Designing a nanobody against a Bacteroidota Impact protein

The target is an Impact N-terminal domain-containing protein from Bacteroidota.

Target sequence: MAEPDTYRTIQQRSDGVFRDRGSKFMAFAYPVYTTDEIKNILEELRKEYHDARHHCYAYRLGAAKEIFRANDDGEPPGSAGNPILGQIRSNDLSNILIVVVRYFGGTQLGVKGLIKAYRSAAANAILDATIITAAEQDLIEINFPYSMMNQVMTIIRDERMKIREQDFTETCRIRAFVRKSRTDKVLSRLSFPEETSARRLKWD

Starting nanobody, with each chain numbered sequentially: QVQLQESGGGLVQAGGSLRLSCVASGRISDNPVDVWFRQAPGKERKFVAAIYGDKTVYAESVKGRFTISRDNAKNTVHLQMNSLKPEDTAVYYCHSFDLDTLESYWGKGTQVTVSS

A model of the two together, with the target as the first chain:
């Protein structure tokens, strides 16, 4: 059914709100691919909502779902980040960050109330989202002579690779994205014929 | 259905000039890579020159002697060959690659013979 390099995620940013006893919980869900992206989003939200004391969040990255974090940002331990992460997990999502900003409404909610509010705000942001299935990609570099152009481009088309850049000098160089589950087979195809070489790049 | 047709080949004495043309017909790419290759008898096909966008590229053996150009109004690629040498004798092929569809097209070739 699902291939090992695929995962469910959201297509675009989505938002949700939950209110309880005057307090407002504003949730923002983002598709994300790296921890650097996450840091930038958190910085922007802290600037935009600088008057809120709590910018709680959770995220999960990768098709293997092994990279995740929950952060309470000054709320009682386990009362914010874990409920948000719970919604990511229960909806089987990855490559997603959810941030919940809280404005206090004058009435304390207690730990159980906070858990419910953070869970509900995150759930509302997910309900607003368009959920898609995506695949992890590798970036590969292909070097080949002009005489091999047709063979290389046929492989690129067959594998539905997305060309990132090309540089045609006396020889040809192409850098393209390929599905992670297909990378080894594609590299093998591109190693034949002899004058063509291809390798996985560390991209950033 | 892109069709490529080469013309302008023939017999010429060393030191002479020829101008090859490659006319494309049918649905034409807005984003082509156009290439001239040549193949001497018993030898592998070798790169001569390429044009894409406003960039031109030449094999070392022809730099300064050959010029590739494109006439977009006529969908024609030219190879101006000057100071021809006997080692330039080959069948010359044009090749056009569409960077948008990833389709590749070849002409049937035109013979160039340079006598001493």
């Amino acid at each position: 059914m699902a291939e090992p390099d695929t995962y469910r995620t959201i297509q675009q940013r989505s938002d949700g709100v939950f209110r309880d006893r005057g307090s407002k919980f504003m949730a923002f869900a983002y598709p994300v691919y790296t921890t650097d992206e996450i840091k930038n989003i958190l910085e922007e939200l802290r600037k935009e909502y600088h008057d809120a004391r709590h910018h709680c969040y959770a995220y999960r990255l990768g098709a293997a779902k092994e990279i995740f974090r929950a952060n309470d940002d000054g709320e009682p331990p386990g009362s914010a980040g874990n409920p948000i992460l719970g919604q990511i997990r229960s909806n089987d999502l990855s490559n997603i960050l959810i941030v919940v900003v809280r404005y206090f409404g004058g009435t304390q909610l207690g730990v159980k109330g906070l858990i419910k509010a953070y869970r509900s705000a995150a759930a509302n942001a997910i309900l607003d989202a368009t959920i898609i299935t995506a695949a992890e990609q590798d970036l590969i570099e292909i070097n080949f002579p002009y005489s091999m152009m047709n063979q290389v481009m046929t492989i690129i088309r067959d594998e539905r690779m997305k060309i990132r850049e090309q540089d045609f000098t006396e020889t040809c160089r192409i850098r393209a994205f390929v599905r992670k589950s297909r990378t080894d087979k594609v590299l093998s195809r591109l190693s034949f014929p002899e004058e063509t070489s291809a390798r996985r790049l560390k991209w950033d | 259905q892109v069709q490529l047709q080469e013309s302008g080949g023939g017999l010429v004495q060393a030191g002479g000039s020829l101008r090859l043309s490659c006319v494309a017909s049918g649905r034409i790419s807005d984003n082509p890579v156009d290439v001239w290759f040549r193949q001497a008898p018993g030898k592998e096909r070798k790169f001569v020159a390429a044009i894409y966008g406003d960039k031109t590229v030449y094999a070392e053996s022809v730099k300064g002697r050959f010029t590739i150009s494109r006439d977009n109004a006529k969908n024609t690629v030219h190879l101006q060959m000057n100071s021809l040498k006997p080692e330039d004798t080959a069948v010359y092929y044009c090749h056009s690659f569409d960077l948008d569809t990833l389709e590749s097209y070849w002409g049937k070739g035109t013979q160039v013979t340079v006598s001493s």

All structures and effects on binding here are computed predictions, not measurements.

Is V33W with A50M predicted to favour binding or disfavour it? Result: Disfavours it, strongly. The binder's Val33 and Ala50 originally rest against the target's Phe168 and Tyr146, respectively, but the variant finds no reliable placement. Perhaps these rings leave too little room for both enlargements.

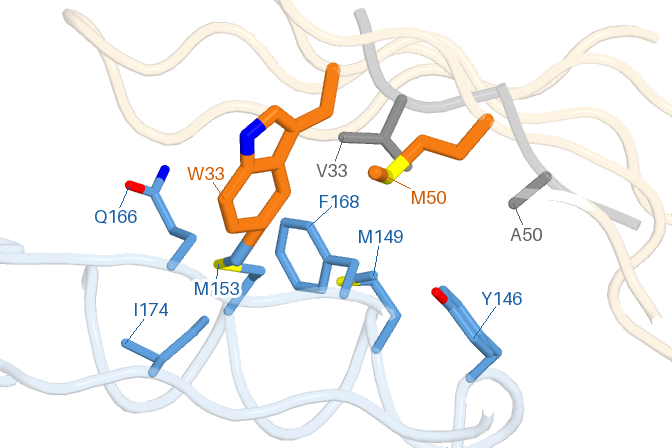
V33W and A50M near target Tyr146 and Phe168, with old side chains gray, new ones orange and target residues blue. Each close-up shows one of several predicted models, with close polar atoms joined by dashes; the text follows the consensus of the predictions, so the two can differ.

What is your verdict on V35R, A59D, F97L and S104N: tighter, looser or the same predicted binding? Result: Much looser. The binder's Phe97 had covered the target's Met149 and Met153, and now no convincing complex forms. Losing that ring or adding charges could be responsible.

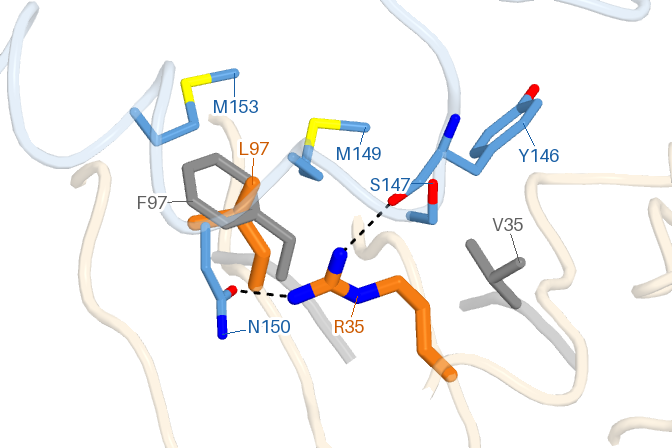
F97L and V35R with target Tyr146, Met149 and Met153.

Is the V35T, F97D, L102R, E103S variant expected to bind worse? Result: Yes, far worse. Charges replace the binder's Phe97, which lay on the target's methionines, and Leu102, which lay on the target's Ile156 and Arg157. No dependable pose remains, plausibly because this helix prefers nonpolar partners.

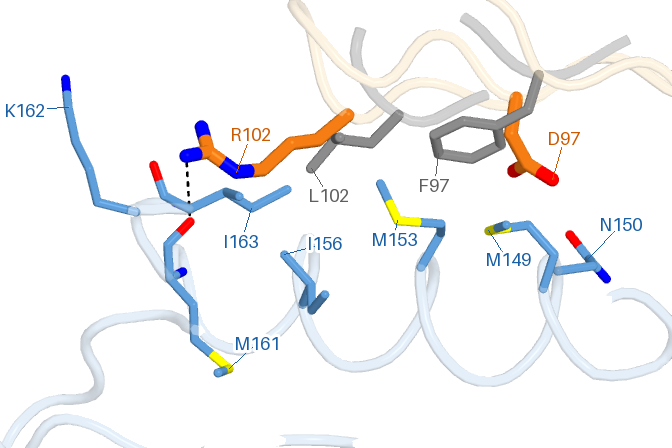
L102R and F97D with target Met149, Met153 and Ile156.

Can you work out how V33L and Y52F affect predicted recognition? Result: Recognition improves, making this the running best. The binder's longer Leu33 keeps the target's Phe168 and also reaches its Met149. Binder Phe52 gives up a hydrogen bond to the backbone of target Phe168 but lies against both that residue and Gln166. Broader packing may outweigh the lost bond, though neither mutation is tested alone.

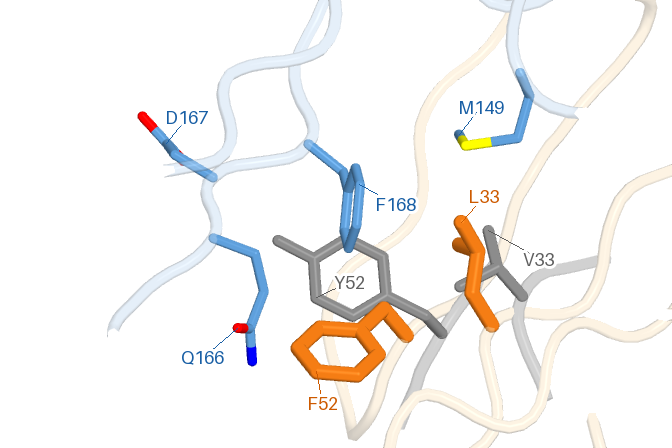
Y52F and V33L with target Met149, Gln166 and Phe168.

Is F52I with V57L a predicted improvement over the running best? Result: No, a large step backward. The binder's Phe52 and Val57 had lined the target's stretch from Gln166 to Glu170, and the variant has no settled position. Branched isoleucine may substitute poorly for a flat ring.

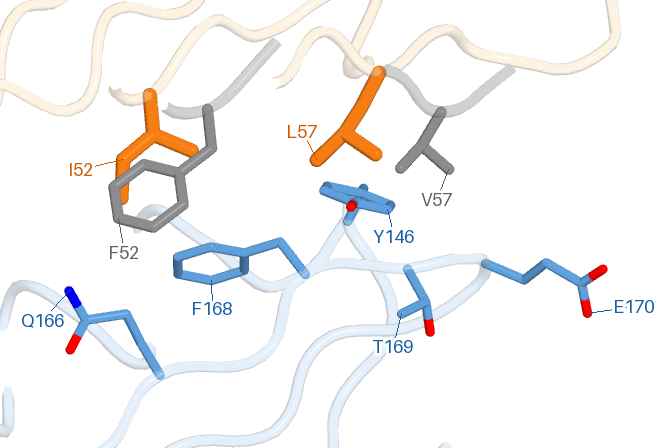
V57L and F52I with target Gln166, Phe168, Thr169 and Glu170.

Should we expect L99Y and S104K to favour binding or disfavour it? Result: Neither, it seems, so the running best stays. Binder Leu99 lay against the target's Gln166 and Phe168, whereas Tyr99 hydrogen-bonds to Gln166 and meets its Met153. Binder Lys104 touches the target's Asn150 without serine's hydrogen bond. The binder shifts, and gains and losses apparently cancel.

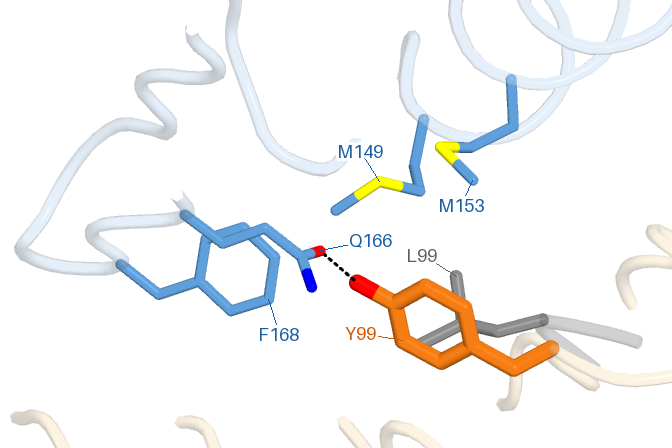
L99Y with target Met153, Gln166 and Phe168, the old binder overlaid on the new pose.

Your verdict on A50T and F52L: is modelled binding tighter, looser or the same? Result: Much looser. Binder Thr50 still meets the target's Tyr146, while Leu52 keeps the target's Phe168 but loses its Gln166. That modest change does not fully explain so large a drop.

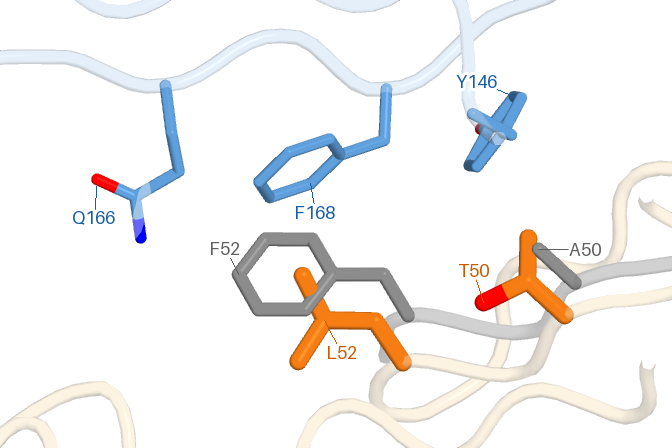
F52L and A50T with target Tyr146, Gln166 and Phe168.

Is the L33Y, Y58R, L99I, E103G variant predicted to bind worse? Result: Yes, far worse. The binder's Leu33 and Leu99 both touched the target's Phe168, and the variant cannot be placed with confidence. A bulky tyrosine or a differently branched isoleucine may spoil that fit.

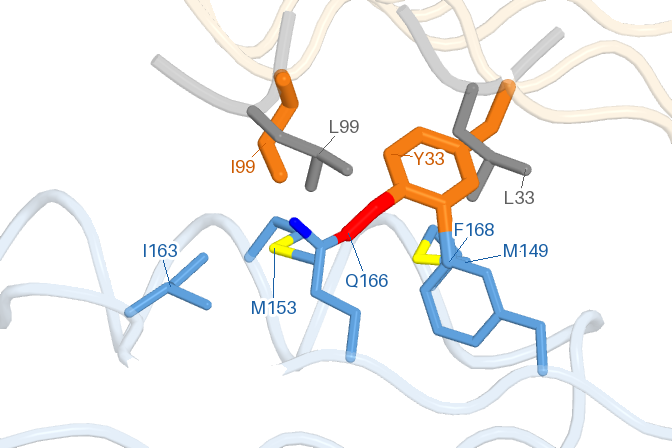
L33Y and L99I with target Met149, Gln166 and Phe168.

What do you suppose D30S and F97W do to predicted recognition? Result: Recognition improves, and both mutations carry forward. Where binder Phe97 touched only the target's Met153, the broader Trp97 spans its Met149, Asn150 and Met153. Binder position 30 makes no lasting contact either way, so tryptophan is the likelier, though unproven, contributor.

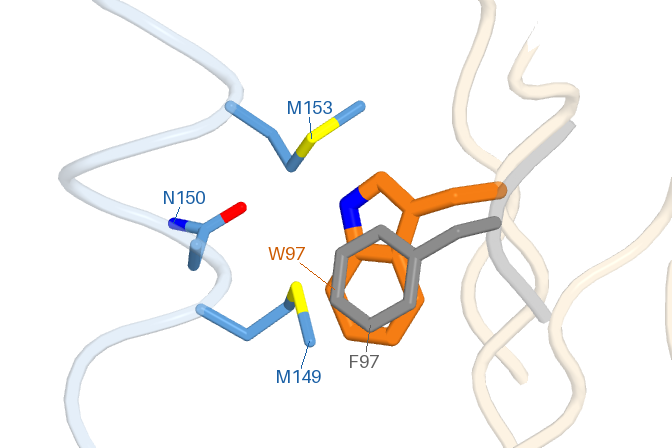
F97W with target Met149, Asn150 and Met153.

Do F52R and L99V improve on the running best in predicted binding? Result: No, they are a big step backward. Binder Arg52 only grazes the target's Gln166 and Phe168, where phenylalanine sat firmly. Binder Val99 keeps Gln166 but loses the target's Met153, Ile163 and Phe168, and Leu33 leaves the target's Met149. Thinner hydrophobic cover is the probable cost.

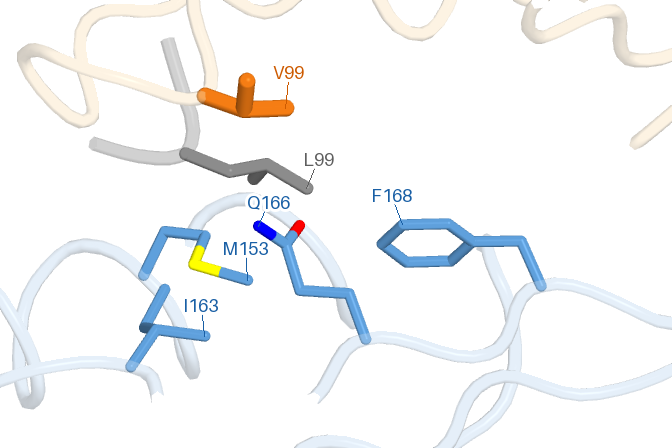
L99V with target Met153, Ile163, Gln166 and Phe168.

Do N31E and F52L favour or disfavour modelled binding? Result: They disfavour it. Binder Leu52 again loses the target's Gln166, Glu31 gives up asparagine's faint touch there, and Leu99 parts from the target's Met153. The repetition suggests that a ring suits position 52.

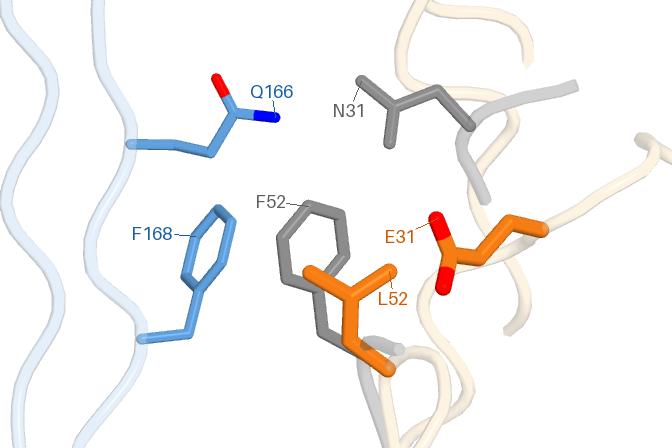
F52L and N31E with target Gln166 and Phe168.

How would you judge P32T, W97A, T101V and S104G: tighter, looser or the same predicted binding? Result: Tighter, and all four join the running best. Binder Ala97 keeps the target's Met149 and Met153 but loses its Asn150. Binder Thr32 makes no steady contact, while Val101 and Gly104 newly brush the target's helix.

Elsewhere, the binder's Leu33 trades target Met149 for Tyr146, its Phe37 gains target Ser147, and its Leu99 loses target Met153. Smaller side chains may let the surfaces settle differently, but no single mutation can take the credit.

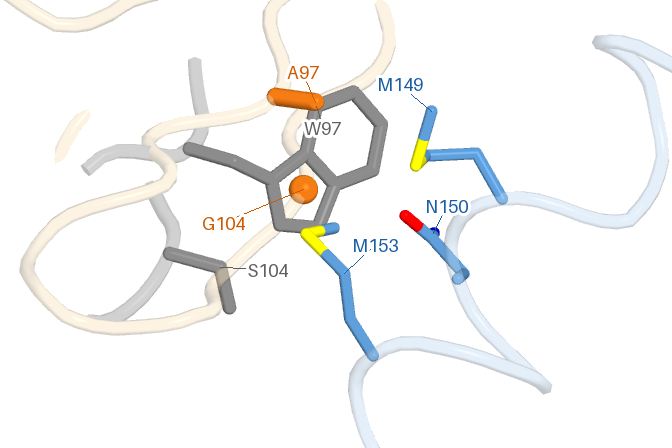
W97A and S104G with target Met149, Asn150 and Met153.

Is the D54T, V57A variant expected to bind worse? Result: No, about equally, and it is not kept. Binder Ala57 touches the target's Thr169 as valine did, and position 54 still has no steady partner. A new salt bridge from binder Lys63 to target Glu170 brings no evident net gain.

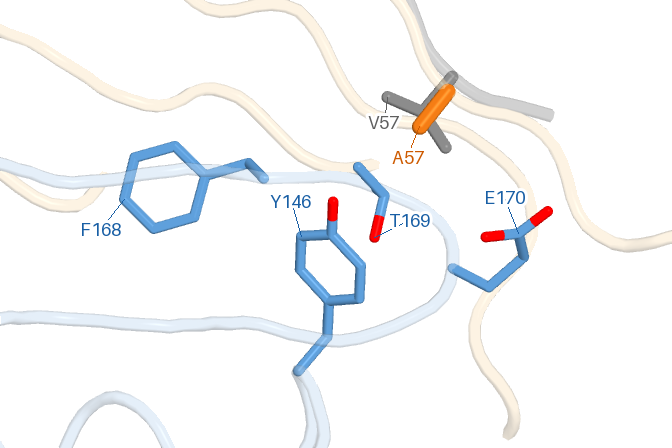
V57A with target Thr169 and Glu170.

How do you think A97L and G104S affect modelled recognition? Result: Recognition suffers. Binder Leu97 keeps the target's Met153 but loses its Met149, and Ser104 only skims the helix. Binder Leu102 also comes away from the target's Ile156 and Arg157, suggesting that the mutations displace the CDR3 loop.

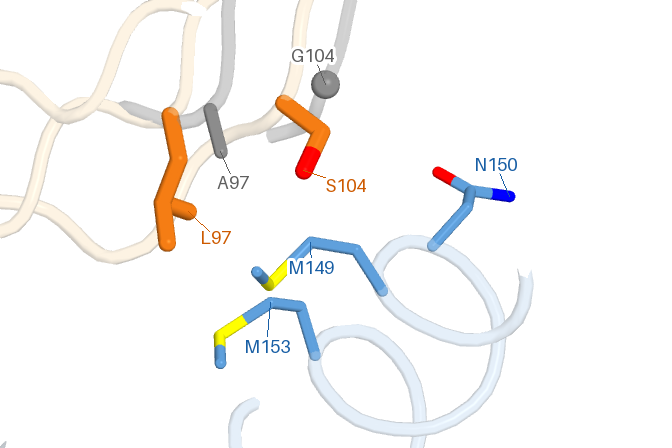
A97L and G104S with target Met149, Asn150 and Met153.

Is the design with L33Y, F52L, L99F and E103V a predicted improvement? Result: No, a major step backward. It alters three binder residues around the target's Phe168 and removes the salt bridge from binder Glu103 to target Arg157. No trustworthy arrangement emerges, so crowding cannot be separated from the lost charge.

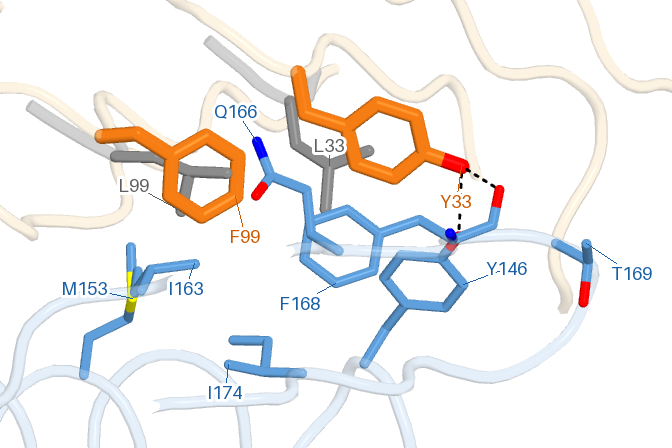
L99F and L33Y with target Tyr146, Gln166 and Phe168.

Are A97S and G104D predicted to favour binding or disfavour it? Result: They disfavour it heavily. Binder Ala97 sat on the target's methionines, with Gly104 grazing its Asn150 and Met153, and the variant has no reliable pose. Burying a hydroxyl and a charge against this greasy patch is probably costly.

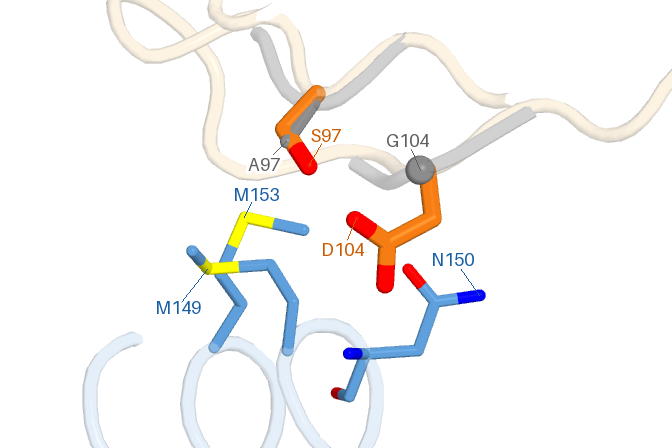
A97S and G104D overlaid on the earlier design's pose, with target Met149, Asn150 and Met153.

What is your verdict on F52Y, L102F, E103Y and G104L: tighter, looser or the same predicted binding? Result: Looser, despite new contacts. Binder Tyr52 hydrogen-bonds to target Gln166, Phe102 adds target Ile163, and Leu104 settles onto the target's helix. But the binder loses Glu103's salt bridge to target Arg157, His95's hydrogen bond to target Asn150 and Ala97's contact with target Met153. The additions apparently cannot repay those losses.

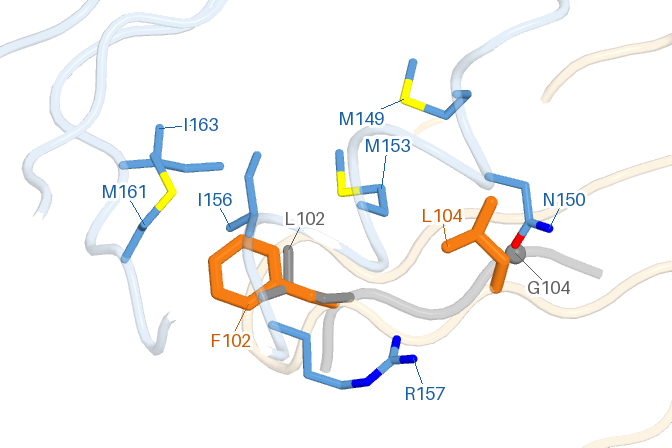
L102F and G104L with target Asn150, Met153, Arg157 and Ile163.

The best design overall carries D30S, P32T, V33L, Y52F, F97A, T101V and S104G relative to the start. It is predicted to bind far better than the starting nanobody, with moderate confidence in its interface.

Final sequence: QVQLQESGGGLVQAGGSLRLSCVASGRISSNTLDVWFRQAPGKERKFVAAIFGDKTVYAESVKGRFTISRDNAKNTVHLQMNSLKPEDTAVYYCHSADLDVLEGYWGKGTQVTVSS

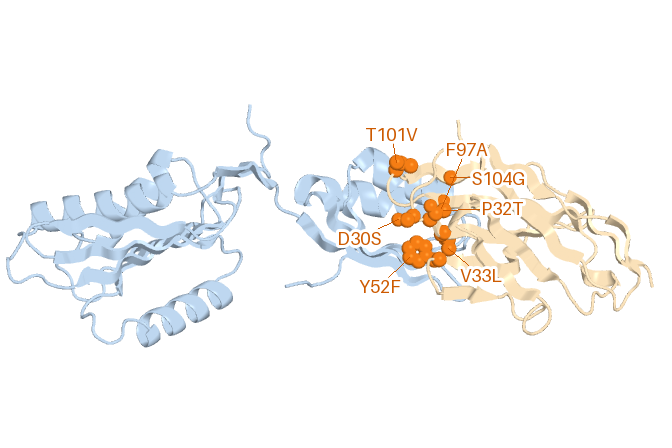
The final complex, with the target pale blue, the binder pale orange and side chains that differ from the start as orange spheres.

So what does this target want? The predictions favour hydrophobic cover for its two aromatic rings. Target Tyr146 takes the binder's Leu33, Val35, Phe37, Phe47 and Ala50, while target Phe168 takes its Leu33, Phe52 and Leu99. Leucine at 33 and 99 and phenylalanine at 52 fare best, although a design with Tyr99 holds level.

On the target's helix, they favour a nonpolar binder residue at 97 against Met149 and Met153. Tryptophan and alanine both appear in improved designs, the alanine alongside Gly104, whereas leucine appears only in poorer ones, so size alone is no guide. Binder Leu102 covers the target's Ile156 and Arg157. Polar links complete the interface: binder His95 to target Asn150, Glu103 to target Arg157, and Lys55 to target Asp167.

The predictions argue against large aromatics at binder position 33, non-aromatic residues at 52, polar ones at 97, and trading polar links for bulk. Since every design changes several residues together, each of these preferences remains an inference.